Designing a nanobody against a phage terminase small subunit

The target is the terminase small subunit of an unclassified tailed bacteriophage (Caudoviricetes), or possibly one domain of it. The site is a helical surface where acidic side chains surround a hydrophobic patch.

Target sequence: MSIPNLAIRRIRANVTACYLQTQERFEDVINSDQSLKVKRSRLRTLYVQMLTTLSITINVPSLEDLHDMACDLADEIDKELTRVTDELLEEGK

Starting nanobody: QVQLQESGGGLVQPGGSLRLSCAASGSDLSDYRMGWYRQPPGKQREWVATISKRGTPFYADSVKGRFAISRDNAKNTVYLQMNDLKPEDTAVYYCNAGLSRDASWGQGTQVTVSS

Here is the predicted structure of the unmutated complex.
Amino acid sequence: MSIPNLAIRRIRANVTACYLQTQERFEDVINSDQSLKVKRSRLRTLYVQMLTTLSITINVPSLEDLHDMACDLADEIDKELTRVTDELLEEGK
Amino acid sequence: QVQLQESGGGLVQPGGSLRLSCAASGSDLSDYRMGWYRQPPGKQREWVATISKRGTPFYADSVKGRFAISRDNAKNTVYLQMNDLKPEDTAVYYCNAGLSRDASWGQGTQVTVSS
Repeated sequence: MSIPNLAIRRIRANVTACYLQTQERFEDVINSDQSLKVKRSRLRTLYVQMLTTLSITINVPSLEDLHDMACDLADEIDKELTRVTDELLEEGK
Repeated sequence: QVQLQESGGGLVQPGGSLRLSCAASGSDLSDYRMGWYRQPPGKQREWVATISKRGTPFYADSVKGRFAISRDNAKNTVYLQMNDLKPEDTAVYYCNAGLSRDASWGQGTQVTVSS
């Protein structure tokens, strides 16, 4: 087993854990009764986590599956973050 | 809004197989990350598998190597092939389309693994 293969396995494990945690926390935000400001803050944190995952995995063929999964989750978080941000702007009027 | 209907559940012996289907209407599944979840008796719903919009599958450790998620966007359907079933796989199985507030869940299909 080469050093690059061991490093890739570590990256896979860390990204997998981050993805699953982000997925779980995203579901929690959606279903929570927290204020829109708190939801926006939590969604921003989750979005940054997925952008970091995308940067780690991009253009690495052995991580393409994780990159693809992270793209989809990031897109869903971004859509919800946009909606919450728009709702906050309407409230401020 | 996507409307989802699960089917294919049933009673099966340990070691057996089942194929679950999730048929969608009201929207094109190609726009969604799709997932399977399950709720064992008396427990919280837990994630089982996800398939990306491009068809990349991802699995919980407890089912990896035994379950296979797939999608057929032309039929607007997602599948879960379940092999080597164990009593702990007994649950109501749900599919869903994404996790945003536009997310939709099916009504579930019962899988019972019992000797």

Both chains are numbered sequentially, without an antibody numbering scheme. All structures and binding changes here are computed, not measured in the lab.

In the starting model, the binder's CDR2 loop lies against target Asp68, Met69 and Asp72. CDR1 reaches target Gln23 and Glu76, while CDR3 extends toward target Phe26 and Glu80. Each candidate puts substitutions into the baseline, the best design so far, and is compared with it.

1. Q: What does Phe58Tyr/Leu99Lys do? A: It is predicted to be strongly deleterious, with no reliable binding pose. In the baseline, Phe58 in CDR2 rests on target Thr16, Tyr19, Leu20, Leu66 and Met69, and Leu99 in CDR3 touches target Gln23 and Phe26. Adding a hydroxyl and a charge to these largely nonpolar contacts may be costly, though either substitution could be responsible.

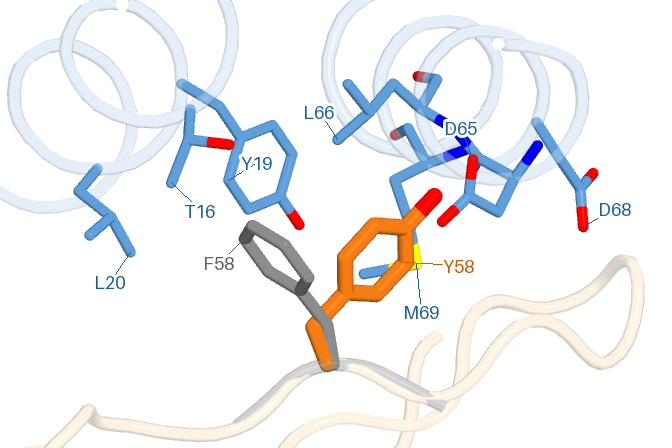
Phe58Tyr overlaid on the earlier pose near target Tyr19, Leu20 and Met69, with the old side chain gray, the new one orange and target residues blue. Only one of the repeated predictions is pictured each time, with dashes for its possible hydrogen bonds; a bond that most other predictions lack is treated as absent in the text.

2. Q: How does Thr50Val fare? A: This candidate is expected to be a much weaker binder, and the model cannot place it with confidence. Thr50 in CDR2 sits against target Met69. Valine has nearly the same shape but no hydroxyl, which suggests that the polar group matters even beside a methionine.

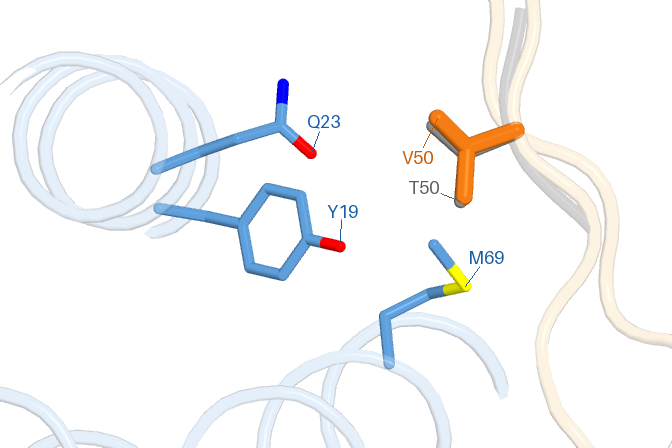
Thr50Val overlaid on the earlier pose, with target Tyr19, Gln23 and Met69.

3. Q: What about Ser100Lys/Arg101Phe in CDR3? A: The pair is predicted to be damaging. Ser100 only grazes the target, but Arg101 forms salt bridges with target Glu80 and Glu87. Neither replacement finds a lasting contact. The binder also loses Leu99's backbone hydrogen bond to target Glu76 and Asp102's salt bridge to target Arg83, so the loop seems to loosen.

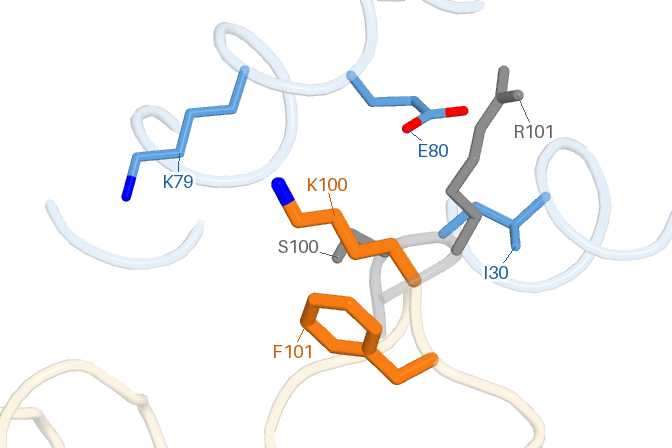
Ser100Lys/Arg101Phe near target Ile30, Lys79 and Glu80, with the old binder overlaid on the new pose.

4. Q: What happens with Arg33Lys/Arg101Val? A: The predicted effect is severely deleterious, and no convincing pose emerges. Arg33 in CDR1 hydrogen-bonds to target Gln23, leans on Asp72 and pairs with Glu76. Lysine keeps the charge but lacks arginine's broad hydrogen-bonding head, while valine at 101 cannot form salt bridges. Both losses may contribute.

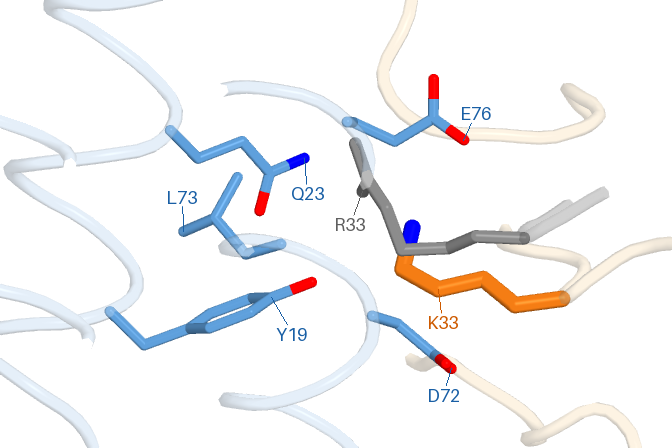
Arg33Lys among target Gln23, Asp72 and Glu76.

5. Q: Does Pro57Thr in CDR2 make a difference? A: It is predicted to be beneficial and becomes the baseline. Neither proline nor threonine holds a consistent contact with the target, so the contacts do not explain the gain. Removing the proline ring may let the neighboring backbone settle differently.

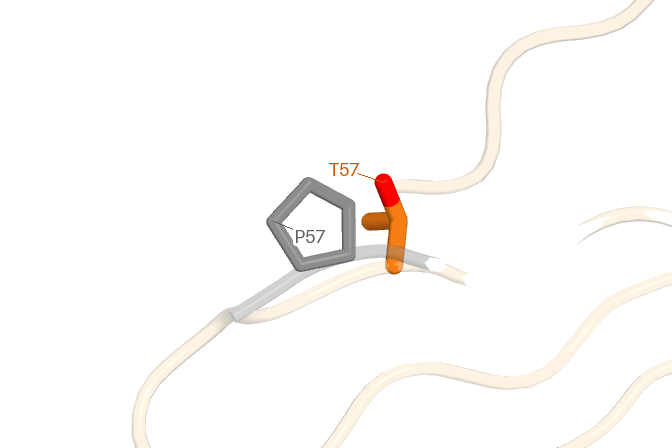
Pro57Thr, with no target residue close enough to be drawn.

6. Q: What comes of Lys53Arg in CDR2? A: It is predicted to be neutral, so the baseline stays. Lys53 lies against target Asp72, hydrogen-bonds to it through the backbone and forms a salt bridge with Asp75. Arginine keeps all this and adds a salt bridge to Asp72, but a positive charge of either kind seems sufficient.

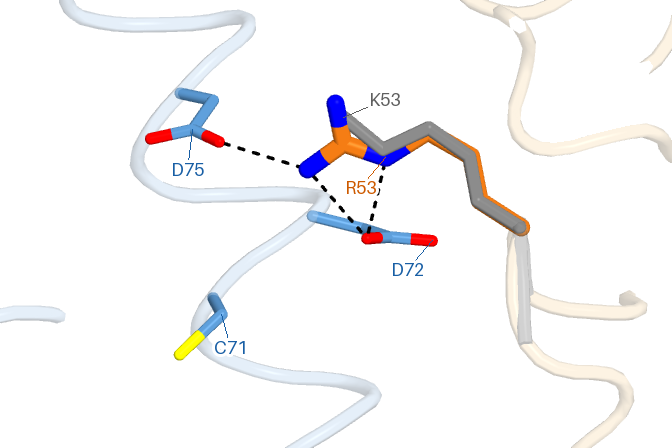
Lys53Arg beside target Cys71, Asp72 and Asp75.

7. Q: And Lys53Arg/Phe58Leu? A: This combination is expected to be a stronger binder, and both substitutions carry forward. Arg53 behaves as before. Leu58 keeps phenylalanine's contacts with target Tyr19 and Met69 and touches Leu20 in place of Leu66. Since Lys53Arg alone is neutral, leucine is the likely source of the gain, perhaps because it fits this hydrophobic patch better than a rigid ring.

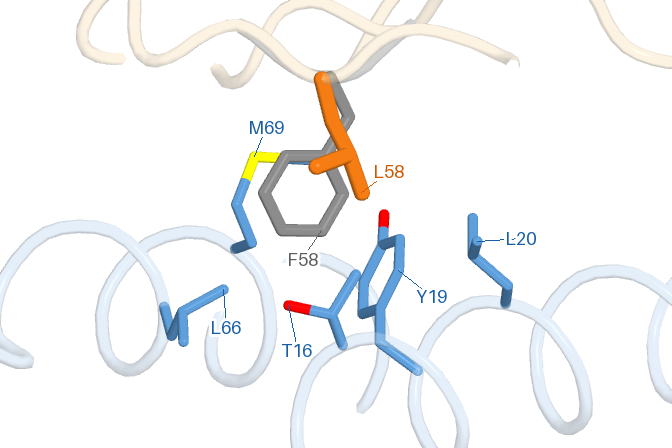
Phe58Leu against target Tyr19, Leu20, Leu66 and Met69.

8. Q: What is the effect of Gly98His in CDR3? A: It is predicted to be highly damaging. Glycine just brushes target Glu76, whereas histidine presses on target Gln23 and Glu27. Some new contacts appear elsewhere, but the binder's Arg33 and Arg53 both stop packing against target Asp72, and Arg53 loses its backbone hydrogen bond there. The added bulk probably shifts the binder.

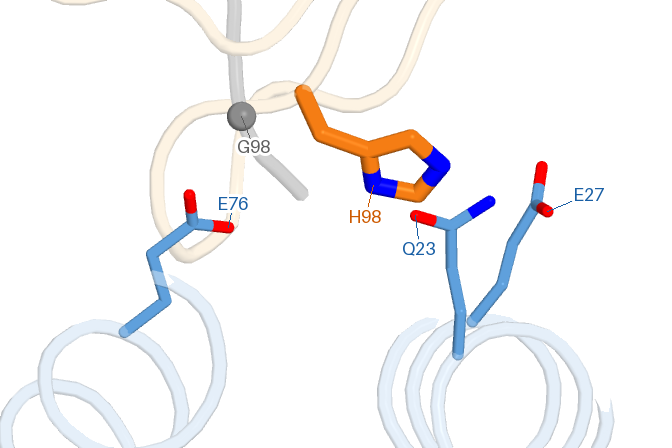
Gly98His near target Gln23, Glu27 and Glu76.

9. Q: How does Ser52Ala in CDR2 compare? A: A weaker binder is expected. The serine hydrogen-bonds to target Asp68, while alanine makes only glancing contact with target Met69 and Asp72. A hydroxyl is a good partner for a carboxylate, and its removal is the simplest explanation.

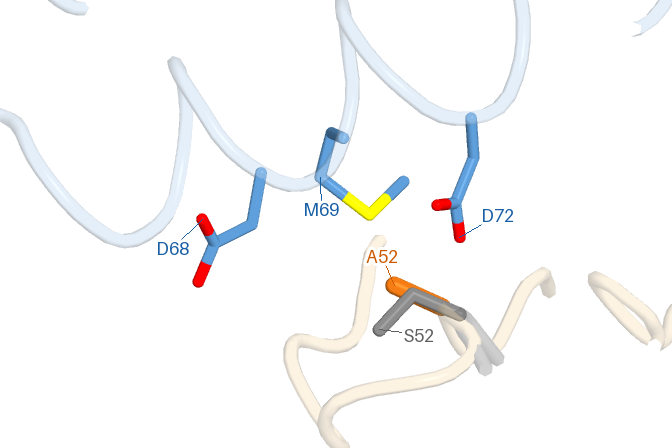
Ser52Ala with target Asp68, Met69 and Asp72.

10. Q: Where does Thr56Asn/Leu99Val lead? A: The pair is predicted to be advantageous and becomes the baseline. Asn56 in CDR2 preserves threonine's hydrogen bond to target Asp68 and its contacts with Asp65 and Met69. Val99 trades target Gln23 for Ile30, keeping Phe26, Glu27 and the backbone bond to Glu76. Nearby, the binder's Ser100 gains a backbone hydrogen bond to target Asn31, and Arg101 moves from target Arg83 and Glu87 to Ile30. A reseated CDR3 could explain the gain, but neither substitution is tested alone.

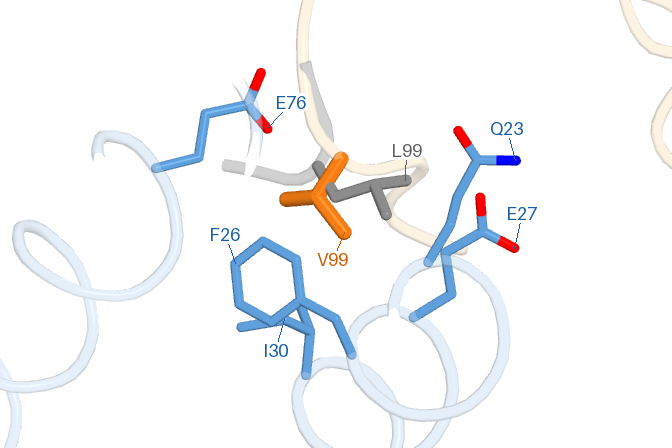
Leu99Val near target Phe26, Glu27, Ile30 and Glu76.

11. Q: What does Asn56Thr/Arg101Ser do? A: It is predicted to be deleterious. The restored threonine still hydrogen-bonds to target Asp68. Serine at 101, however, gives up the salt bridge to target Glu80 and scarcely reaches Ile30, and the binder's Ser52 loses touch with target Met69. The missing arginine is a plausible cause, although position 56 may share the cost.

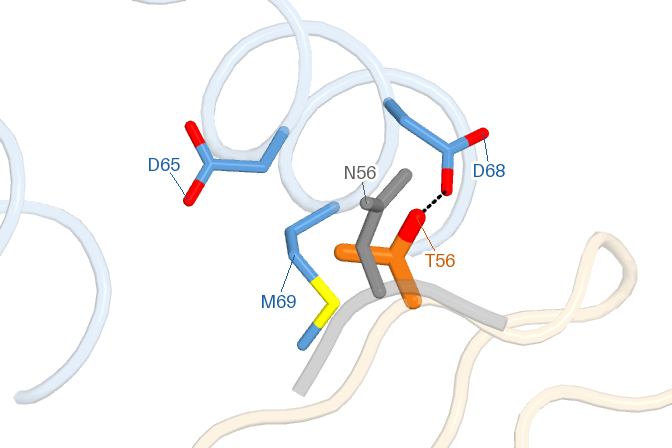
Asn56Thr beside target Asp65, Asp68 and Met69.

12. Q: How about Thr57Tyr/Gly98Glu? A: This is expected to be a far weaker binder. Tyr57, like threonine, only skims the target. Glu98 gains a hydrogen bond to target Gln23, but the binder's Trp47 and Thr50 lose their contacts with that residue, and Val99 loses its backbone bond to target Glu76. Glutamate may displace these partners while bringing negative charge to an acidic surface.

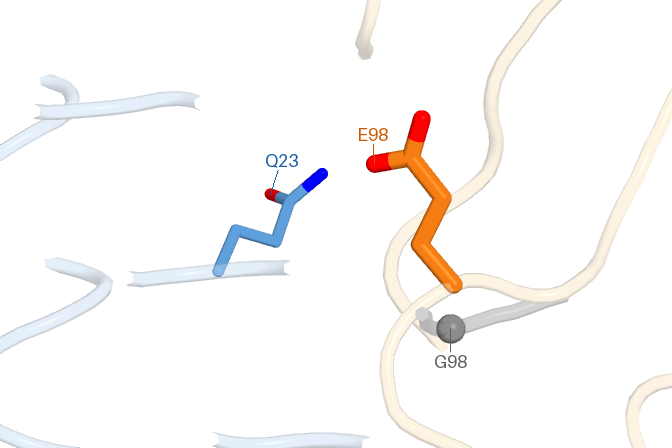
Gly98Glu and target Gln23, with the old binder overlaid on the new pose.

13. Q: What follows from Arg54Lys/Gly98Leu? A: The pair is predicted to be damaging. Lys54 in CDR2 rests on target Asp68 just as arginine does. Leu98 reaches target Gln23, while the backbone bonds from the binder's Val99 and Ser100 to target Glu76 and Asn31 disappear. As with histidine and glutamate, a side chain at 98 seems to crowd out existing contacts.

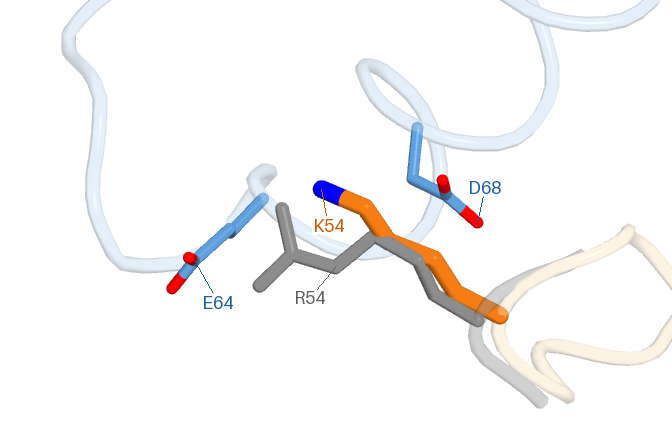
Arg54Lys near target Glu64 and Asp68.

14. Q: How does Arg33Lys/Ser52Asp turn out? A: It is predicted to be strongly deleterious and yields no dependable pose. Aspartate replaces the hydroxyl that bonds to target Asp68 with a like charge, which could repel it. Lysine may also fail to reproduce Arg33's contacts with target Gln23, Asp72 and Glu76.

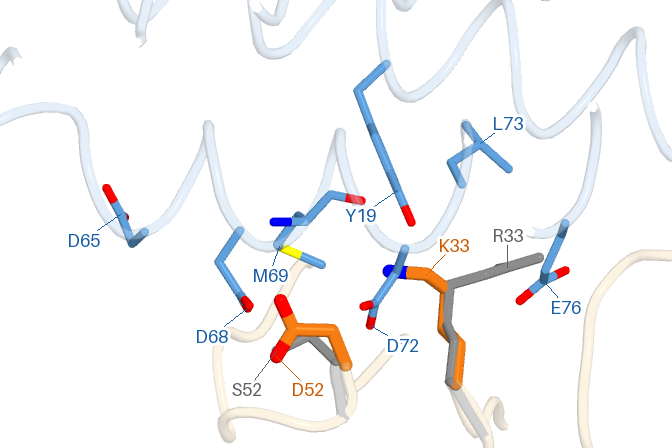
Arg33Lys/Ser52Asp overlaid on the earlier pose, with target Asp68, Asp72 and Glu76.

15. Q: What happens with Ser52Tyr/Asp102Tyr? A: Much weaker binding is expected, and the model finds no clear placement. Ser52 fits against target Asp68 and Met69, where a tyrosine ring may be too large. Asp102 in CDR3 touches target Asn31 and bonds to it through the backbone, an arrangement that extra bulk could also disturb.

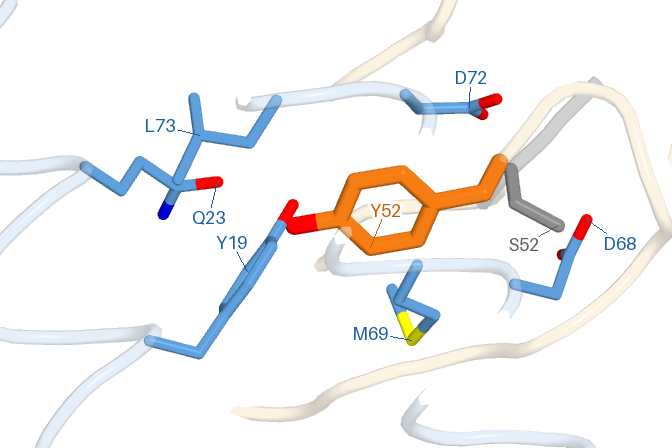
Ser52Tyr overlaid on the earlier pose, near target Asp68, Met69 and Asp72.

16. Q: What about Ser52Ile/Arg54Val? A: The prediction is that this is severely damaging, with the pose left uncertain. Both original residues contact target Asp68. Their branched, nonpolar replacements offer that carboxylate neither a side-chain hydrogen bond nor a positive charge, which may explain the result.

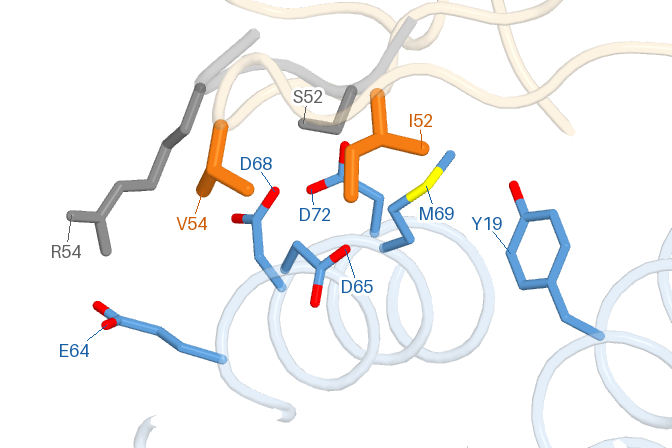
Ser52Ile/Arg54Val overlaid on the earlier pose, near target Asp65, Asp68 and Met69.

17. Q: What does Arg53Lys/Ser100Arg change? A: It is predicted to be tolerated, with no clear gain, and the baseline stays. Lys53 keeps the contacts with target Asp72 but drops the salt bridge to Asp75. Arg100 turns serine's hydrogen bond with target Glu27 into a salt bridge and retains the backbone bond to Asn31. The effects may each be small, or they may cancel.

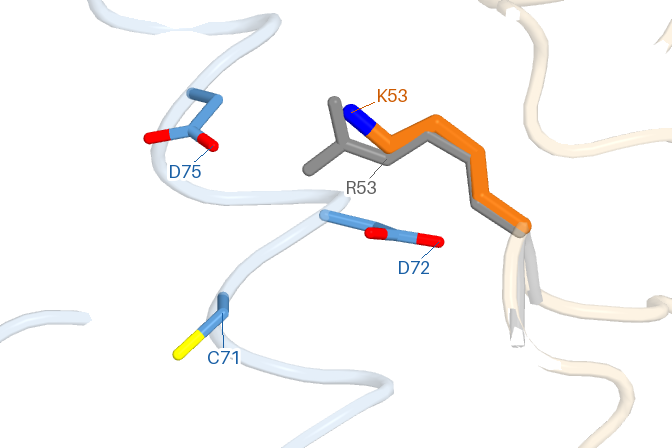
Arg53Lys beside target Cys71, Asp72 and Asp75.

18. Q: How does Arg33Lys/Ser52Asn fare? A: It is expected to be a much weaker binder. Lys33 still bonds to target Gln23 and Glu76 and adds Tyr19, but leaves Asp72. Asn52 hydrogen-bonds to target Asp72 as well as Asp68. Meanwhile, the binder's Trp47 and Thr50 lose target Gln23, and Arg53 loses its backbone bond to target Asp72. The new bonds apparently do not make up for the disrupted ones.

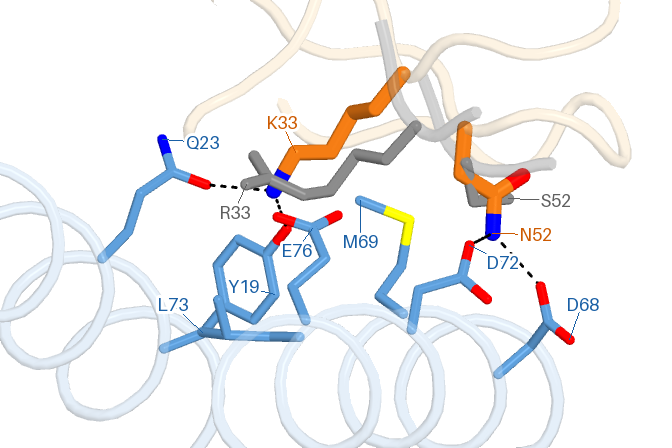
Arg33Lys/Ser52Asn among target Tyr19, Gln23, Asp68, Asp72 and Glu76.

19. Q: What is the result of Arg33Ala/Leu58Phe? A: It is predicted to be deleterious, and the binder adopts a different pose. Ala33 has none of arginine's contacts and only grazes target Tyr47. Position 58 leaves the patch around target Tyr19 and Met69 for Arg44, Tyr47, Val48 and Leu81. Because earlier designs with Phe58 occupy the original site, losing Arg33 is the likelier reason for the move.

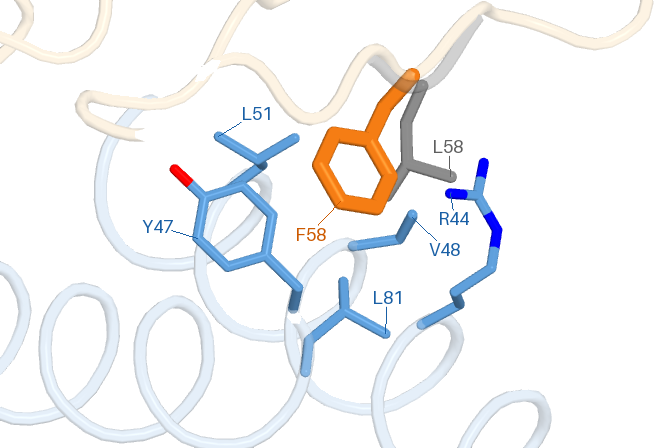
Leu58Phe near target Arg44, Tyr47, Val48 and Leu81, with the old binder overlaid on the new pose.

The best design overall is candidate 10, which carries Lys53Arg/Thr56Asn/Pro57Thr/Phe58Leu/Leu99Val. Its modelled interface is confident, and it is expected to be a much stronger binder than the starting nanobody.

Final sequence: QVQLQESGGGLVQPGGSLRLSCAASGSDLSDYRMGWYRQPPGKQREWVATISRRGNTLYADSVKGRFAISRDNAKNTVYLQMNDLKPEDTAVYYCNAGVSRDASWGQGTQVTVSS

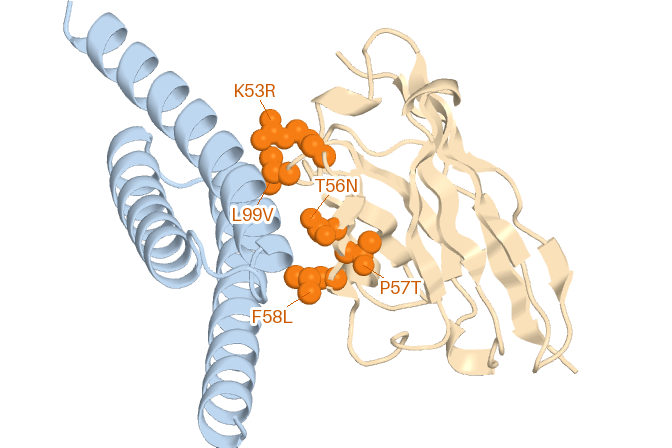
The final complex, with the target pale blue, the binder pale orange and side chains that differ from the start shown as orange spheres.

So what does this target want from a binder? Along its acidic stretch, the predictions favor positive charges and small hydrogen-bond donors. That means Arg33 reaching target Gln23, Asp72 and Glu76, Ser52 bonding to target Asp68, and either arginine or lysine at 53 facing target Asp72. Thr50, which hydrogen-bonds to target Gln23 in the final model, appears to need its hydroxyl, and Arg101 supplies a charge for target Glu80. The case for Arg33 and Arg101 rests on paired substitutions, so it is less direct.

On the hydrophobic surfaces, the favored design uses modest aliphatic side chains: Leu58 against target Tyr19 and Met69, and Val99 against target Phe26 and Ile30. It also has Asn56 bonding to target Asp68, and threonine in place of proline at 57.

The predictions argue against replacing Gly98, putting bulk, negative charge or a nonpolar group at 52, and shortening Arg33. New contacts tend not to help when they displace the binder's backbone hydrogen bonds to target Asp72, Glu76 and Asn31.